Tuning a minibinder against 4a-hydroxytetrahydrobiopterin dehydratase

The starting design is a 94-residue, three-helix minibinder that lays its second helix across 4a-hydroxytetrahydrobiopterin dehydratase from Aegilops tauschii subsp. strangulata. All structures and binding outcomes here are computed predictions rather than measurements.

Target sequence: MSEDSAKTLLEHVTGWEVKNEGDILKLHMAWKVKNFVKGLEFFQLVAAVAEEEGHHPDLHLVGRNNVKIDVWTHSVLRCLMPVI

Starting design: DEEEEEEEEEDEEIDILIEAFLARLAAAGDIFIVRSLRIMLRLSIRIMELMLKVFQFSSKERRRIRRSIRLLKRLSRRLREIIRELERRRRENQ

The binder's Met40, Leu43, Ile47, Leu50 and Met51 cover a largely hydrophobic surface, while its Arg42 and Arg46 pair with target glutamates. Helices 1 and 3 flank this strip, both reaching the target's Val13. Below, mutated residues belong to the binder and the partners they touch to the target. Each variant is built on and compared with the reference, the best design so far.

1. Ile14 grazes Leu9, His12 and Val13, Ser36 grazes Thr73 and Val76, and Leu50 rests on Phe42, Leu45, Val46 and Val49. With Ile14Met, Ser36His and Leu50Arg, does the predicted hold change? Not really, so the reference stays. Met14 meets Leu9 and Val13, His36 meets Thr73, and Arg50 loses only Val46, its long stem probably standing in for leucine.

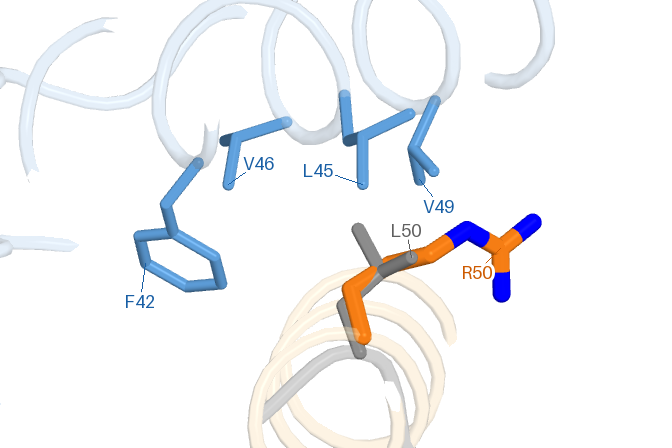
Leu50Arg, old side chain gray and new orange, with the target's Phe42, Leu45, Val46 and Val49 in blue. The close-ups each come from a single predicted structure, whose polar contacts are dashed; the description keeps to bonds found in a majority of the models.

2. Arg24 hydrogen-bonds to the backbone of Met1 and Val83, Met48 lies against Trp16, and Leu71 against Val13. What do Arg24Ala, Met48Asn and Leu71His do to the modelled interaction? Nothing notable. Ala24 loses contact, Asn48 hydrogen-bonds to Trp16, and His71 keeps Val13. Gains and losses may cancel, or each may be small.

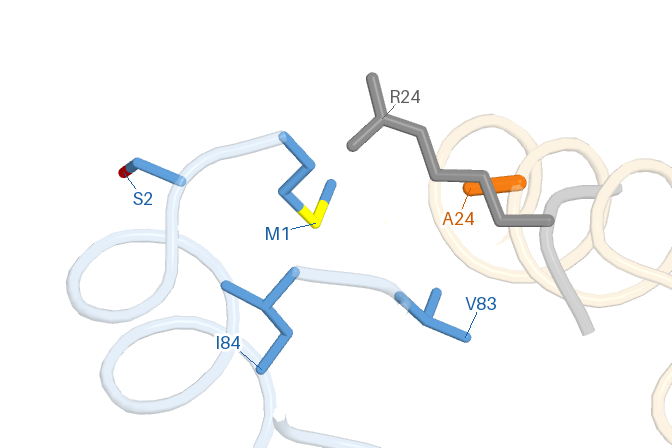
Arg24Ala near the target's Met1 and Val83.

3. Arg24 bonds to Met1 and Val83, Leu41 brushes Thr14 and Leu27, and Val54 touches Phe42. What is the expected effect of Arg24Glu, Leu41Ile and Val54Ile on binding? Essentially none. Glu24 keeps only Met1, Ile41 has no stable partner, and Ile54 adds Leu45, suggesting some latitude at these positions.

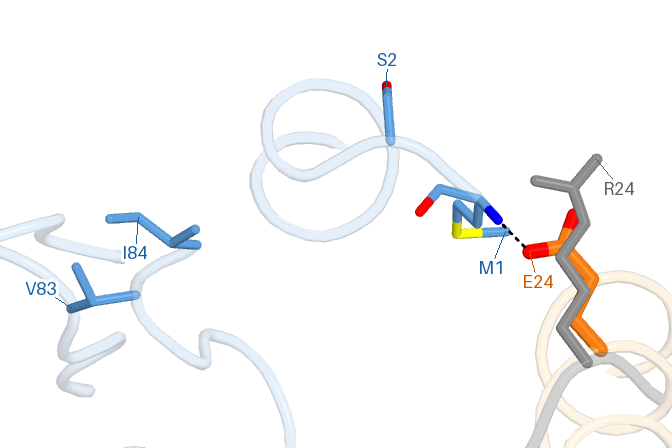
Arg24Glu near the target's Met1 and Val83.

4. Leu17 touches Leu9, Leu71 touches Val13, and Arg46 lies over Val49 while forming salt bridges with Glu52 and Glu53. Do Leu17Ile, Arg46Met and Leu71Ala alter the predicted grip? Yes, it is far weaker. The binder shifts and none of the new residues keeps stable contact. Methionine cannot pair with the glutamates, a plausible cause, though the other mutations may contribute.

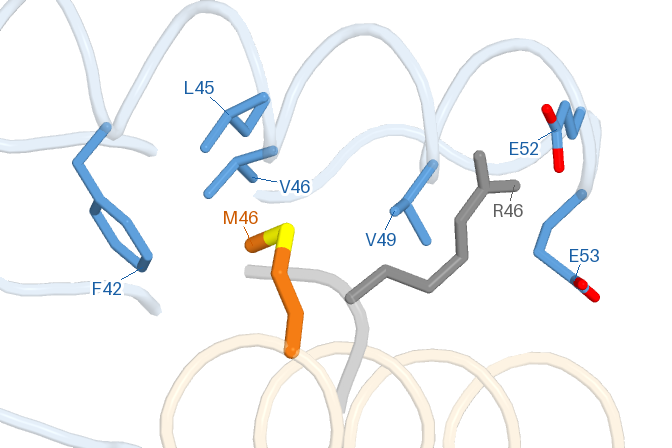
Arg46Met with the target's Val49, Glu52 and Glu53.

5. Asp11 has no stable partner, Arg24 bonds to Met1 and Val83, and Met48 leans on Trp16. What do Asp11Glu, Arg24Ala and Met48Arg do to the interaction? They are predicted to loosen it greatly, and the binder cannot be placed reliably. Since variant 2 tolerates Ala24, suspicion falls on the long, charged arginine beside Trp16.

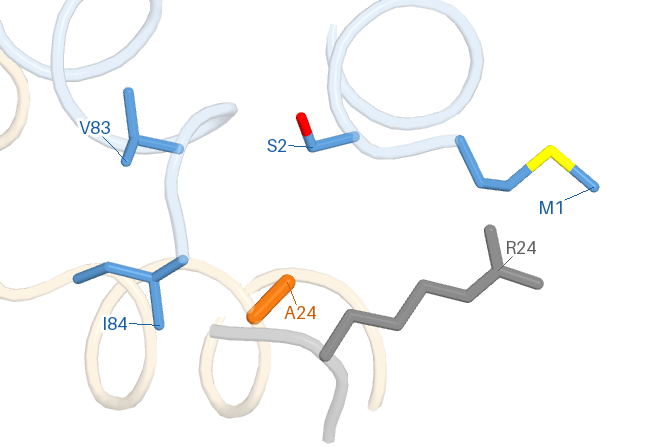
Arg24Ala with the target's Met1, Ser2, Val83 and Ile84.

6. Ile39, in helix 2, sits against His55. How is Ile39Val expected to affect binding? Hardly at all. Valine still reaches His55, so isoleucine's extra carbon appears unnecessary.

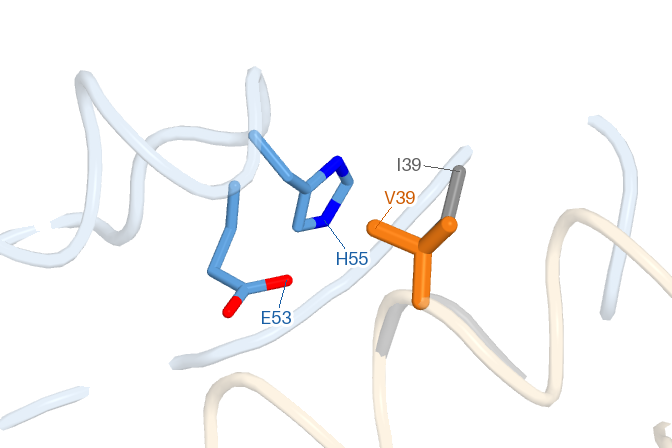
Ile39Val beside the target's Glu53 and His55.

7. Ala20, in helix 1, makes no lasting contact. Does Ala20Leu change the predicted hold? No, it is much as before. Leucine only skims Met1, probably burying too little surface to matter.

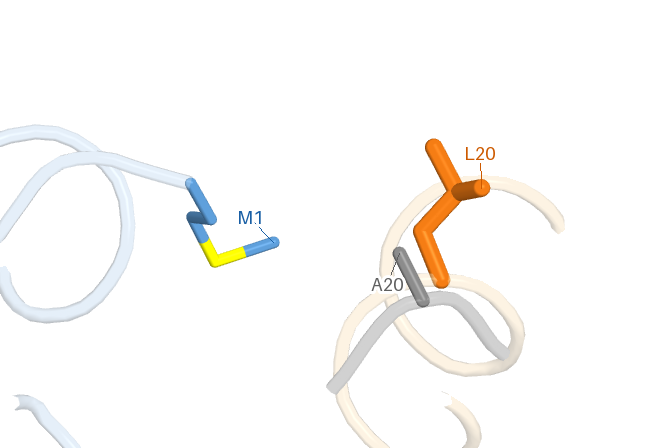
Ala20Leu beside the target's Met1.

8. Arg24 reaches from helix 1 to the backbone of Met1 and Val83. What does Arg24Glu do alone? The modelled interaction holds. Glutamate bonds to Met1 and loses Val83, so the positive charge seems dispensable.

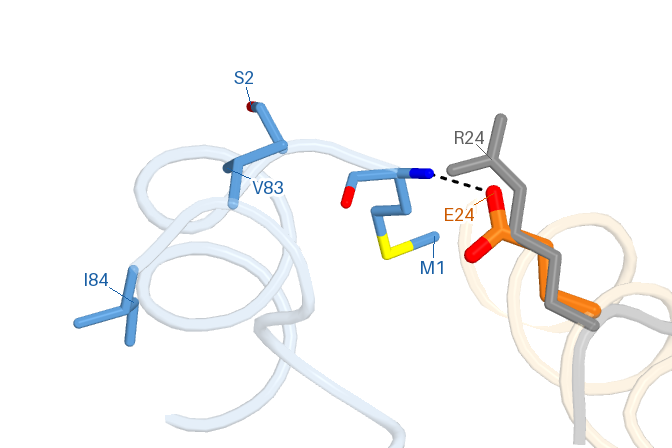
Arg24Glu with the target's Met1 and Val83.

9. What is expected of Arg24Met, which removes the group bonding to Met1 and Val83? No real effect on binding is predicted. Methionine merely brushes Met1 and Cys79, implying that those hydrogen bonds contribute little.

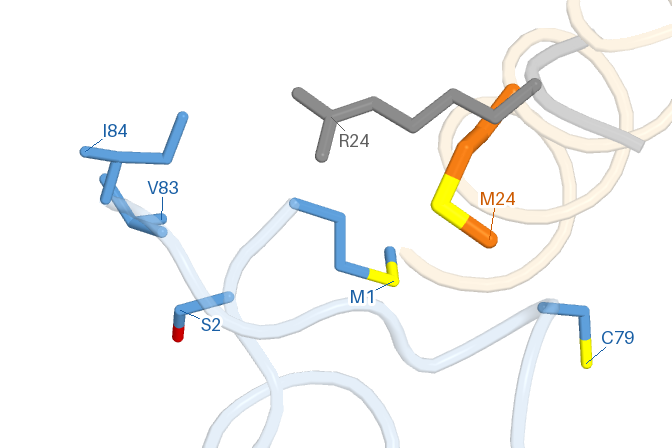
Arg24Met with the target's Met1, Cys79 and Val83.

10. Phe55, in a loop, nestles among Trp31, Val33, Lys38 and Phe42, while Leu71 touches Val13 and Leu72 touches Val13 and Thr14. With Phe55Tyr, Leu71Val and Leu72Trp, does the binder hold differently? Yes, it is predicted to lose hold. Tyr55 hydrogen-bonds to the Lys38 backbone, Val71 meets Thr14, and Trp72 meets Leu10, Thr14 and Trp16. The binder's Leu17, Ile18 and Ile33 lose contacts, however, so the added bulk may disturb packing elsewhere.

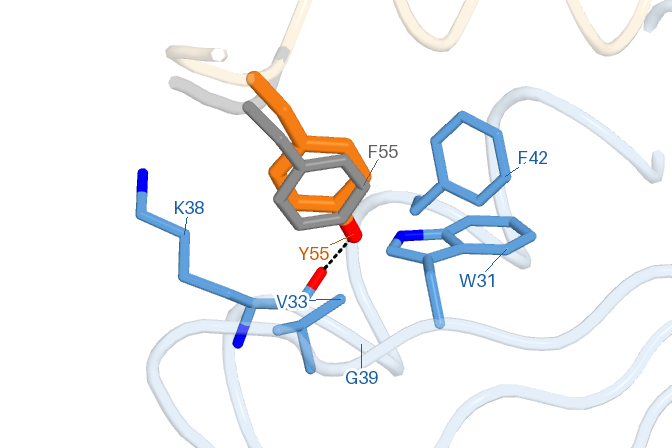
Phe55Tyr among the target's Trp31, Val33, Lys38 and Phe42.

11. Ser44, in helix 2, lies against Trp16. What does Ser44Val do to the modelled interaction? It tightens it, and this variant becomes the reference. Valine keeps Trp16 and adds Leu27 and Val71 on the target's strands. A small nonpolar side chain probably fills this greasy spot better than a hydroxyl, although helix 1 contacts also rearrange.

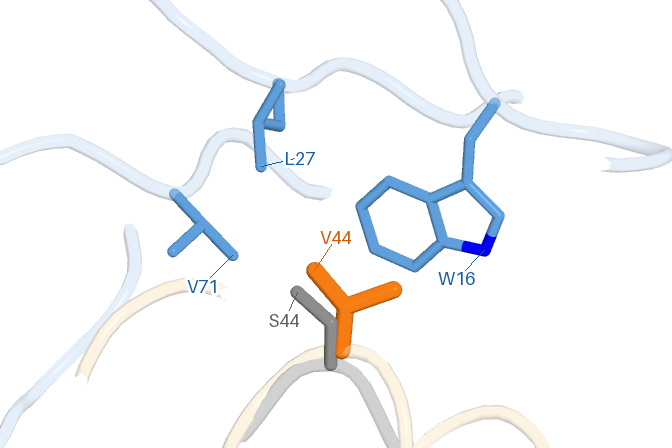
Ser44Val with the target's Trp16, Leu27 and Val71.

12. Ile33 touches Cys79, Arg46 pairs with Glu52 and Glu53, and Ile47 fits among Trp16, Val46 and Ile69. What is the expected effect of Ile33Phe, Arg46His and Ile47Trp? Binding is expected to diminish sharply. No dependable pose emerges to explain why, but tryptophan may overfill its site, and the shorter, mostly neutral histidine is ill suited to those salt bridges.

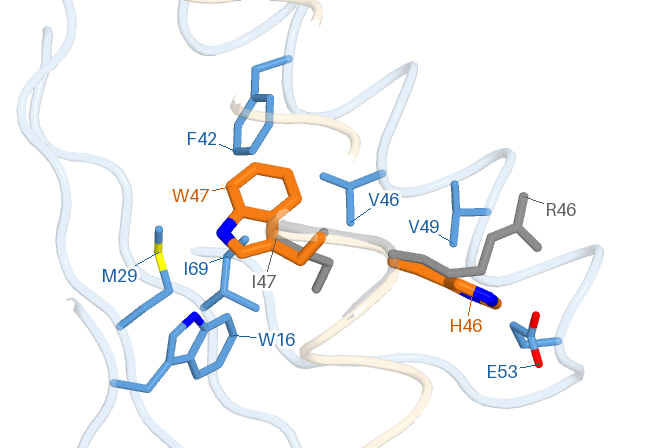
Ile47Trp and Arg46His, laid onto the reference's pose, with the target's Trp16, Val46, Glu53 and Ile69.

13. Glu13 has no stable partner, Ile39 touches His55, and Met48 touches Val13 and Trp16. Do Glu13Met, Ile39Ser and Met48Asn change the predicted hold? Yes, it improves, and all three carry forward. Met13 remains free, Ser39 hydrogen-bonds to His55, and Asn48 bonds to Trp16 and the Thr14 backbone. Short polar groups plausibly suit these partners, but Asn48 also appears in the neutral variant 2 and cannot take sole credit.

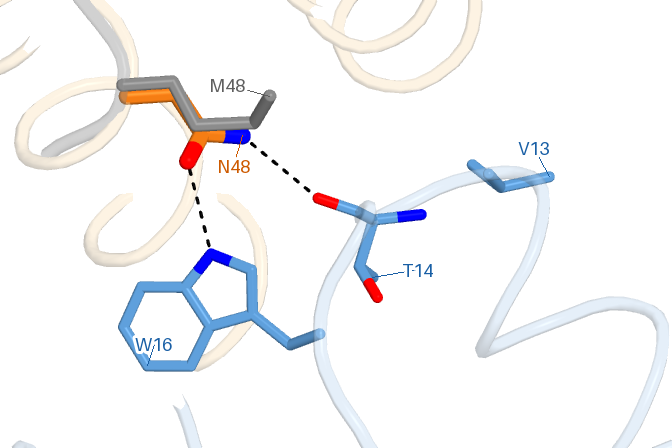
Met48Asn with the target's Val13, Thr14 and Trp16.

14. Arg42 forms a salt bridge with Glu53, Leu50 covers Leu45, Val46 and Val49, and Leu71 grazes Val13. What do Arg42Val, Leu50Ile and Leu71Trp do to the computed interaction? Nothing notable. Val42 still touches Glu53, Ile50 trades Val49 for Phe42, and Trp71 spreads over Leu9, His12 and Val13. Either this salt bridge matters little or the new packing may offset its loss.

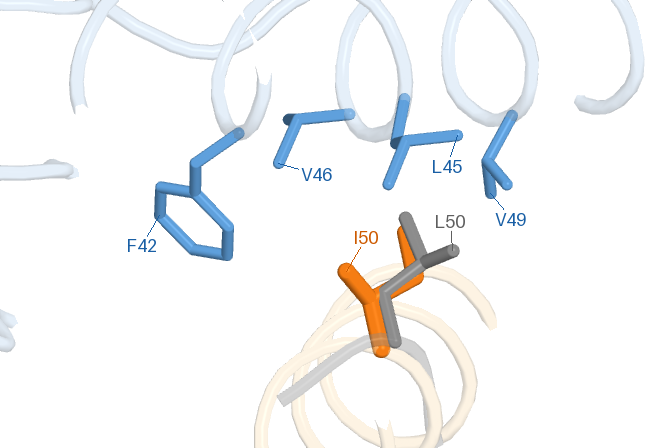
Leu50Ile with the target's Phe42, Leu45, Val46 and Val49.

15. Ile18 touches Leu9, Arg24 now bonds to the backbone of Cys79 and Met81, and Leu72 rests on Val13 and Thr14. What should Ile18Met, Arg24Ala and Leu72Thr do? They are expected to enhance binding, giving a new reference. Met18 and Ala24 make only glancing contact, Thr72 hydrogen-bonds to the Val13 backbone, and the binder's Met13 settles onto Thr8 and His12. The new bond or the resettling of helix 1 may help, but neither is isolated.

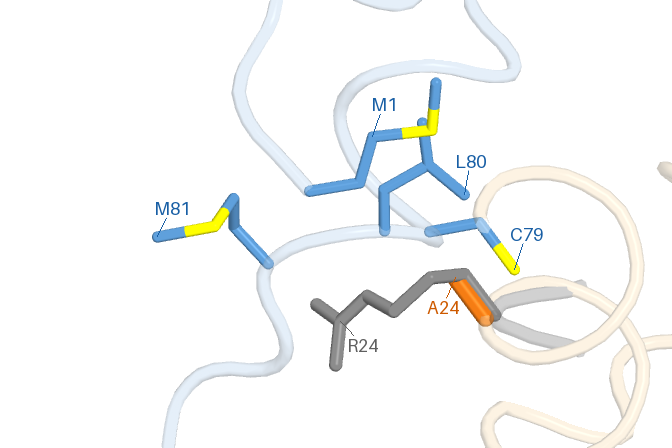
Arg24Ala with the target's Cys79, Leu80 and Met81.

16. Ala20 touches Met1, Phe21 sits among Met1, Ala6, Leu9, Val76 and Leu80, and Ala24 skims Leu80. With Ala20Ile, Phe21Ala and Ala24Tyr, is the predicted grip different? Yes, it weakens. The binder shifts, leaving Ile20 free, Ala21 on Ser5, Thr8 and Leu9, and Tyr24 grazing Ser5. Losing the ring that bridges the target's helices is a likely cause.

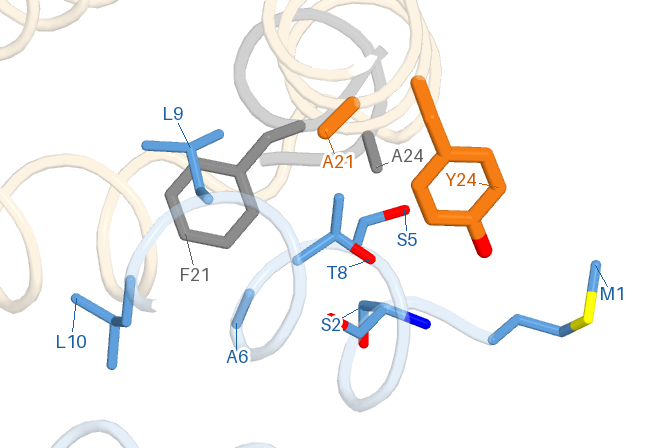
Phe21Ala and Ala24Tyr with the target's Met1, Ser5, Thr8 and Leu9.

17. Val54, at the end of helix 2, touches Phe42. What does Val54Met do to the modelled interaction? It leaves it about level. Methionine adds Glu41 and Leu45, but the binder's Met51 loses Met29, perhaps an even exchange.

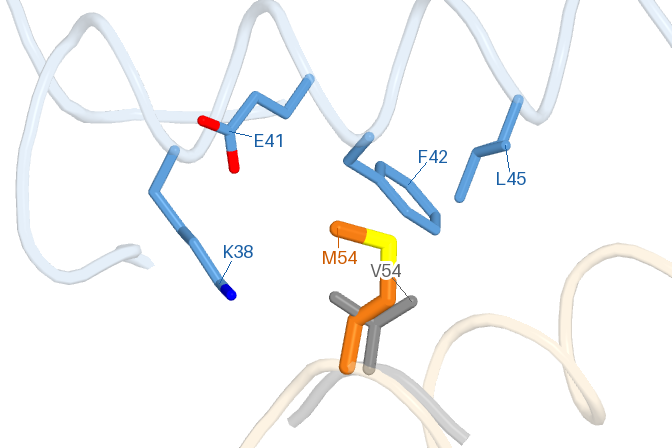
Val54Met with the target's Glu41, Phe42 and Leu45.

18. Ile33 touches Val76 and Cys79, Ser36 brushes His55 and Thr73, and Ser68 meets Thr14. What effect on binding is expected from Ile33Ala, Ser36Asn and Ser68Ala? None to speak of. Ala33 keeps Val76 and the others keep their partners, so the original side chains seem replaceable.

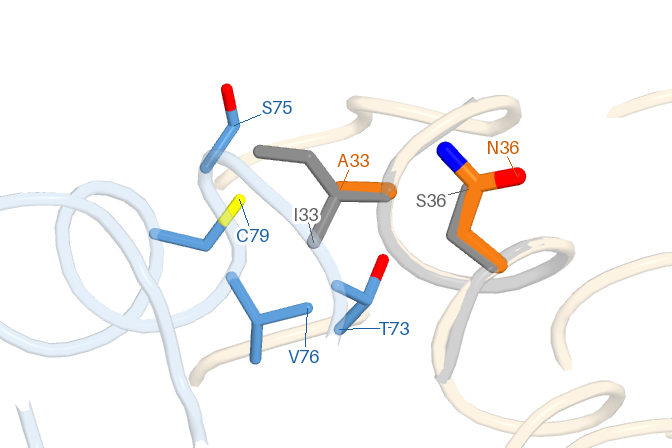
Ile33Ala and Ser36Asn with the target's Thr73, Val76 and Cys79.

19. Met18 grazes Leu9 and Val13, Asn48 bonds to Thr14 and Trp16, and Leu71 touches Val13. Do Met18Ile, Asn48Leu and Leu71Ile change the predicted hold? Yes, it loosens. Ile18 meets Leu9 and Ile71 keeps Val13, while Leu48 lies against Trp16 without hydrogen bonding. That loss may be responsible, along with helix 1 slipping from the target's Thr8 and His12.

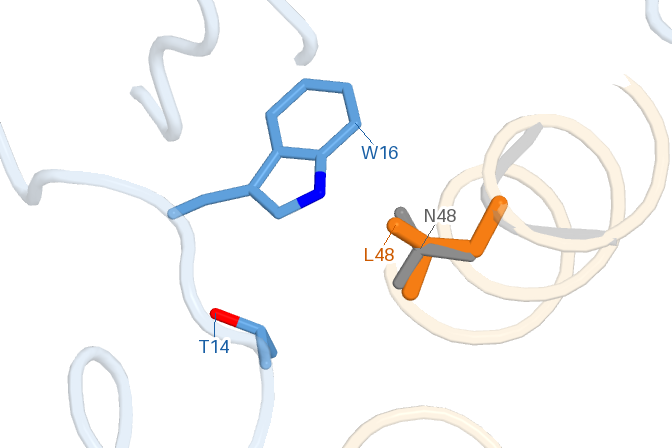
Asn48Leu with the target's Thr14 and Trp16.

The best design is variant 15, predicted to bind far better than the start. It carries Glu13Met, Ile18Met, Arg24Ala, Ile39Ser, Ser44Val, Met48Asn and Leu72Thr.

Final design: DEEEEEEEEEDEMIDILMEAFLAALAAAGDIFIVRSLRSMLRLVIRINELMLKVFQFSSKERRRIRRSIRLTKRLSRRLREIIRELERRRRENQ

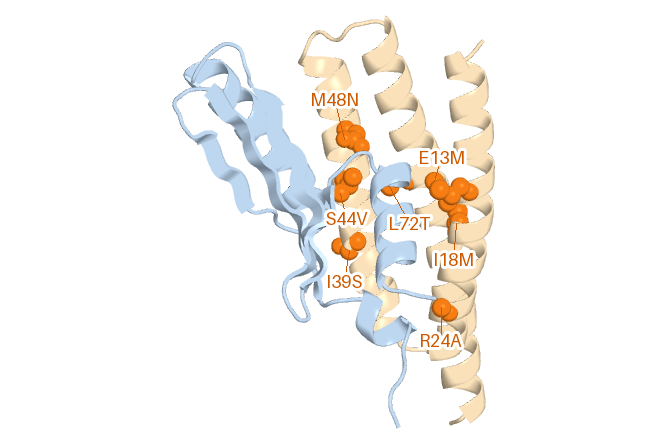
The final complex, target pale blue and binder pale orange, with side chains that differ from the start as orange spheres.

Against this target, the predictions favor a hydrophobic stripe of binder residues Met40, Leu43, Val44, Ile47, Leu50 and Met51, flanked by the rings of Phe21 and Phe55. Valine at 44 is the only gain traced to a single mutation. Around the stripe, they favor Arg46 facing the target's Glu52 and Glu53, and short hydrogen-bonding side chains at 39, 48 and 72 facing its His55, its Trp16 and the backbone of its Val13 and Thr14, though this evidence comes from combined mutations.

Binder positions 24, 36 and 54 accept varied side chains. With the same caution about combinations, the predictions argue against removing Arg46 or Phe21, putting tryptophan at 47 or 72, or placing arginine or leucine at 48.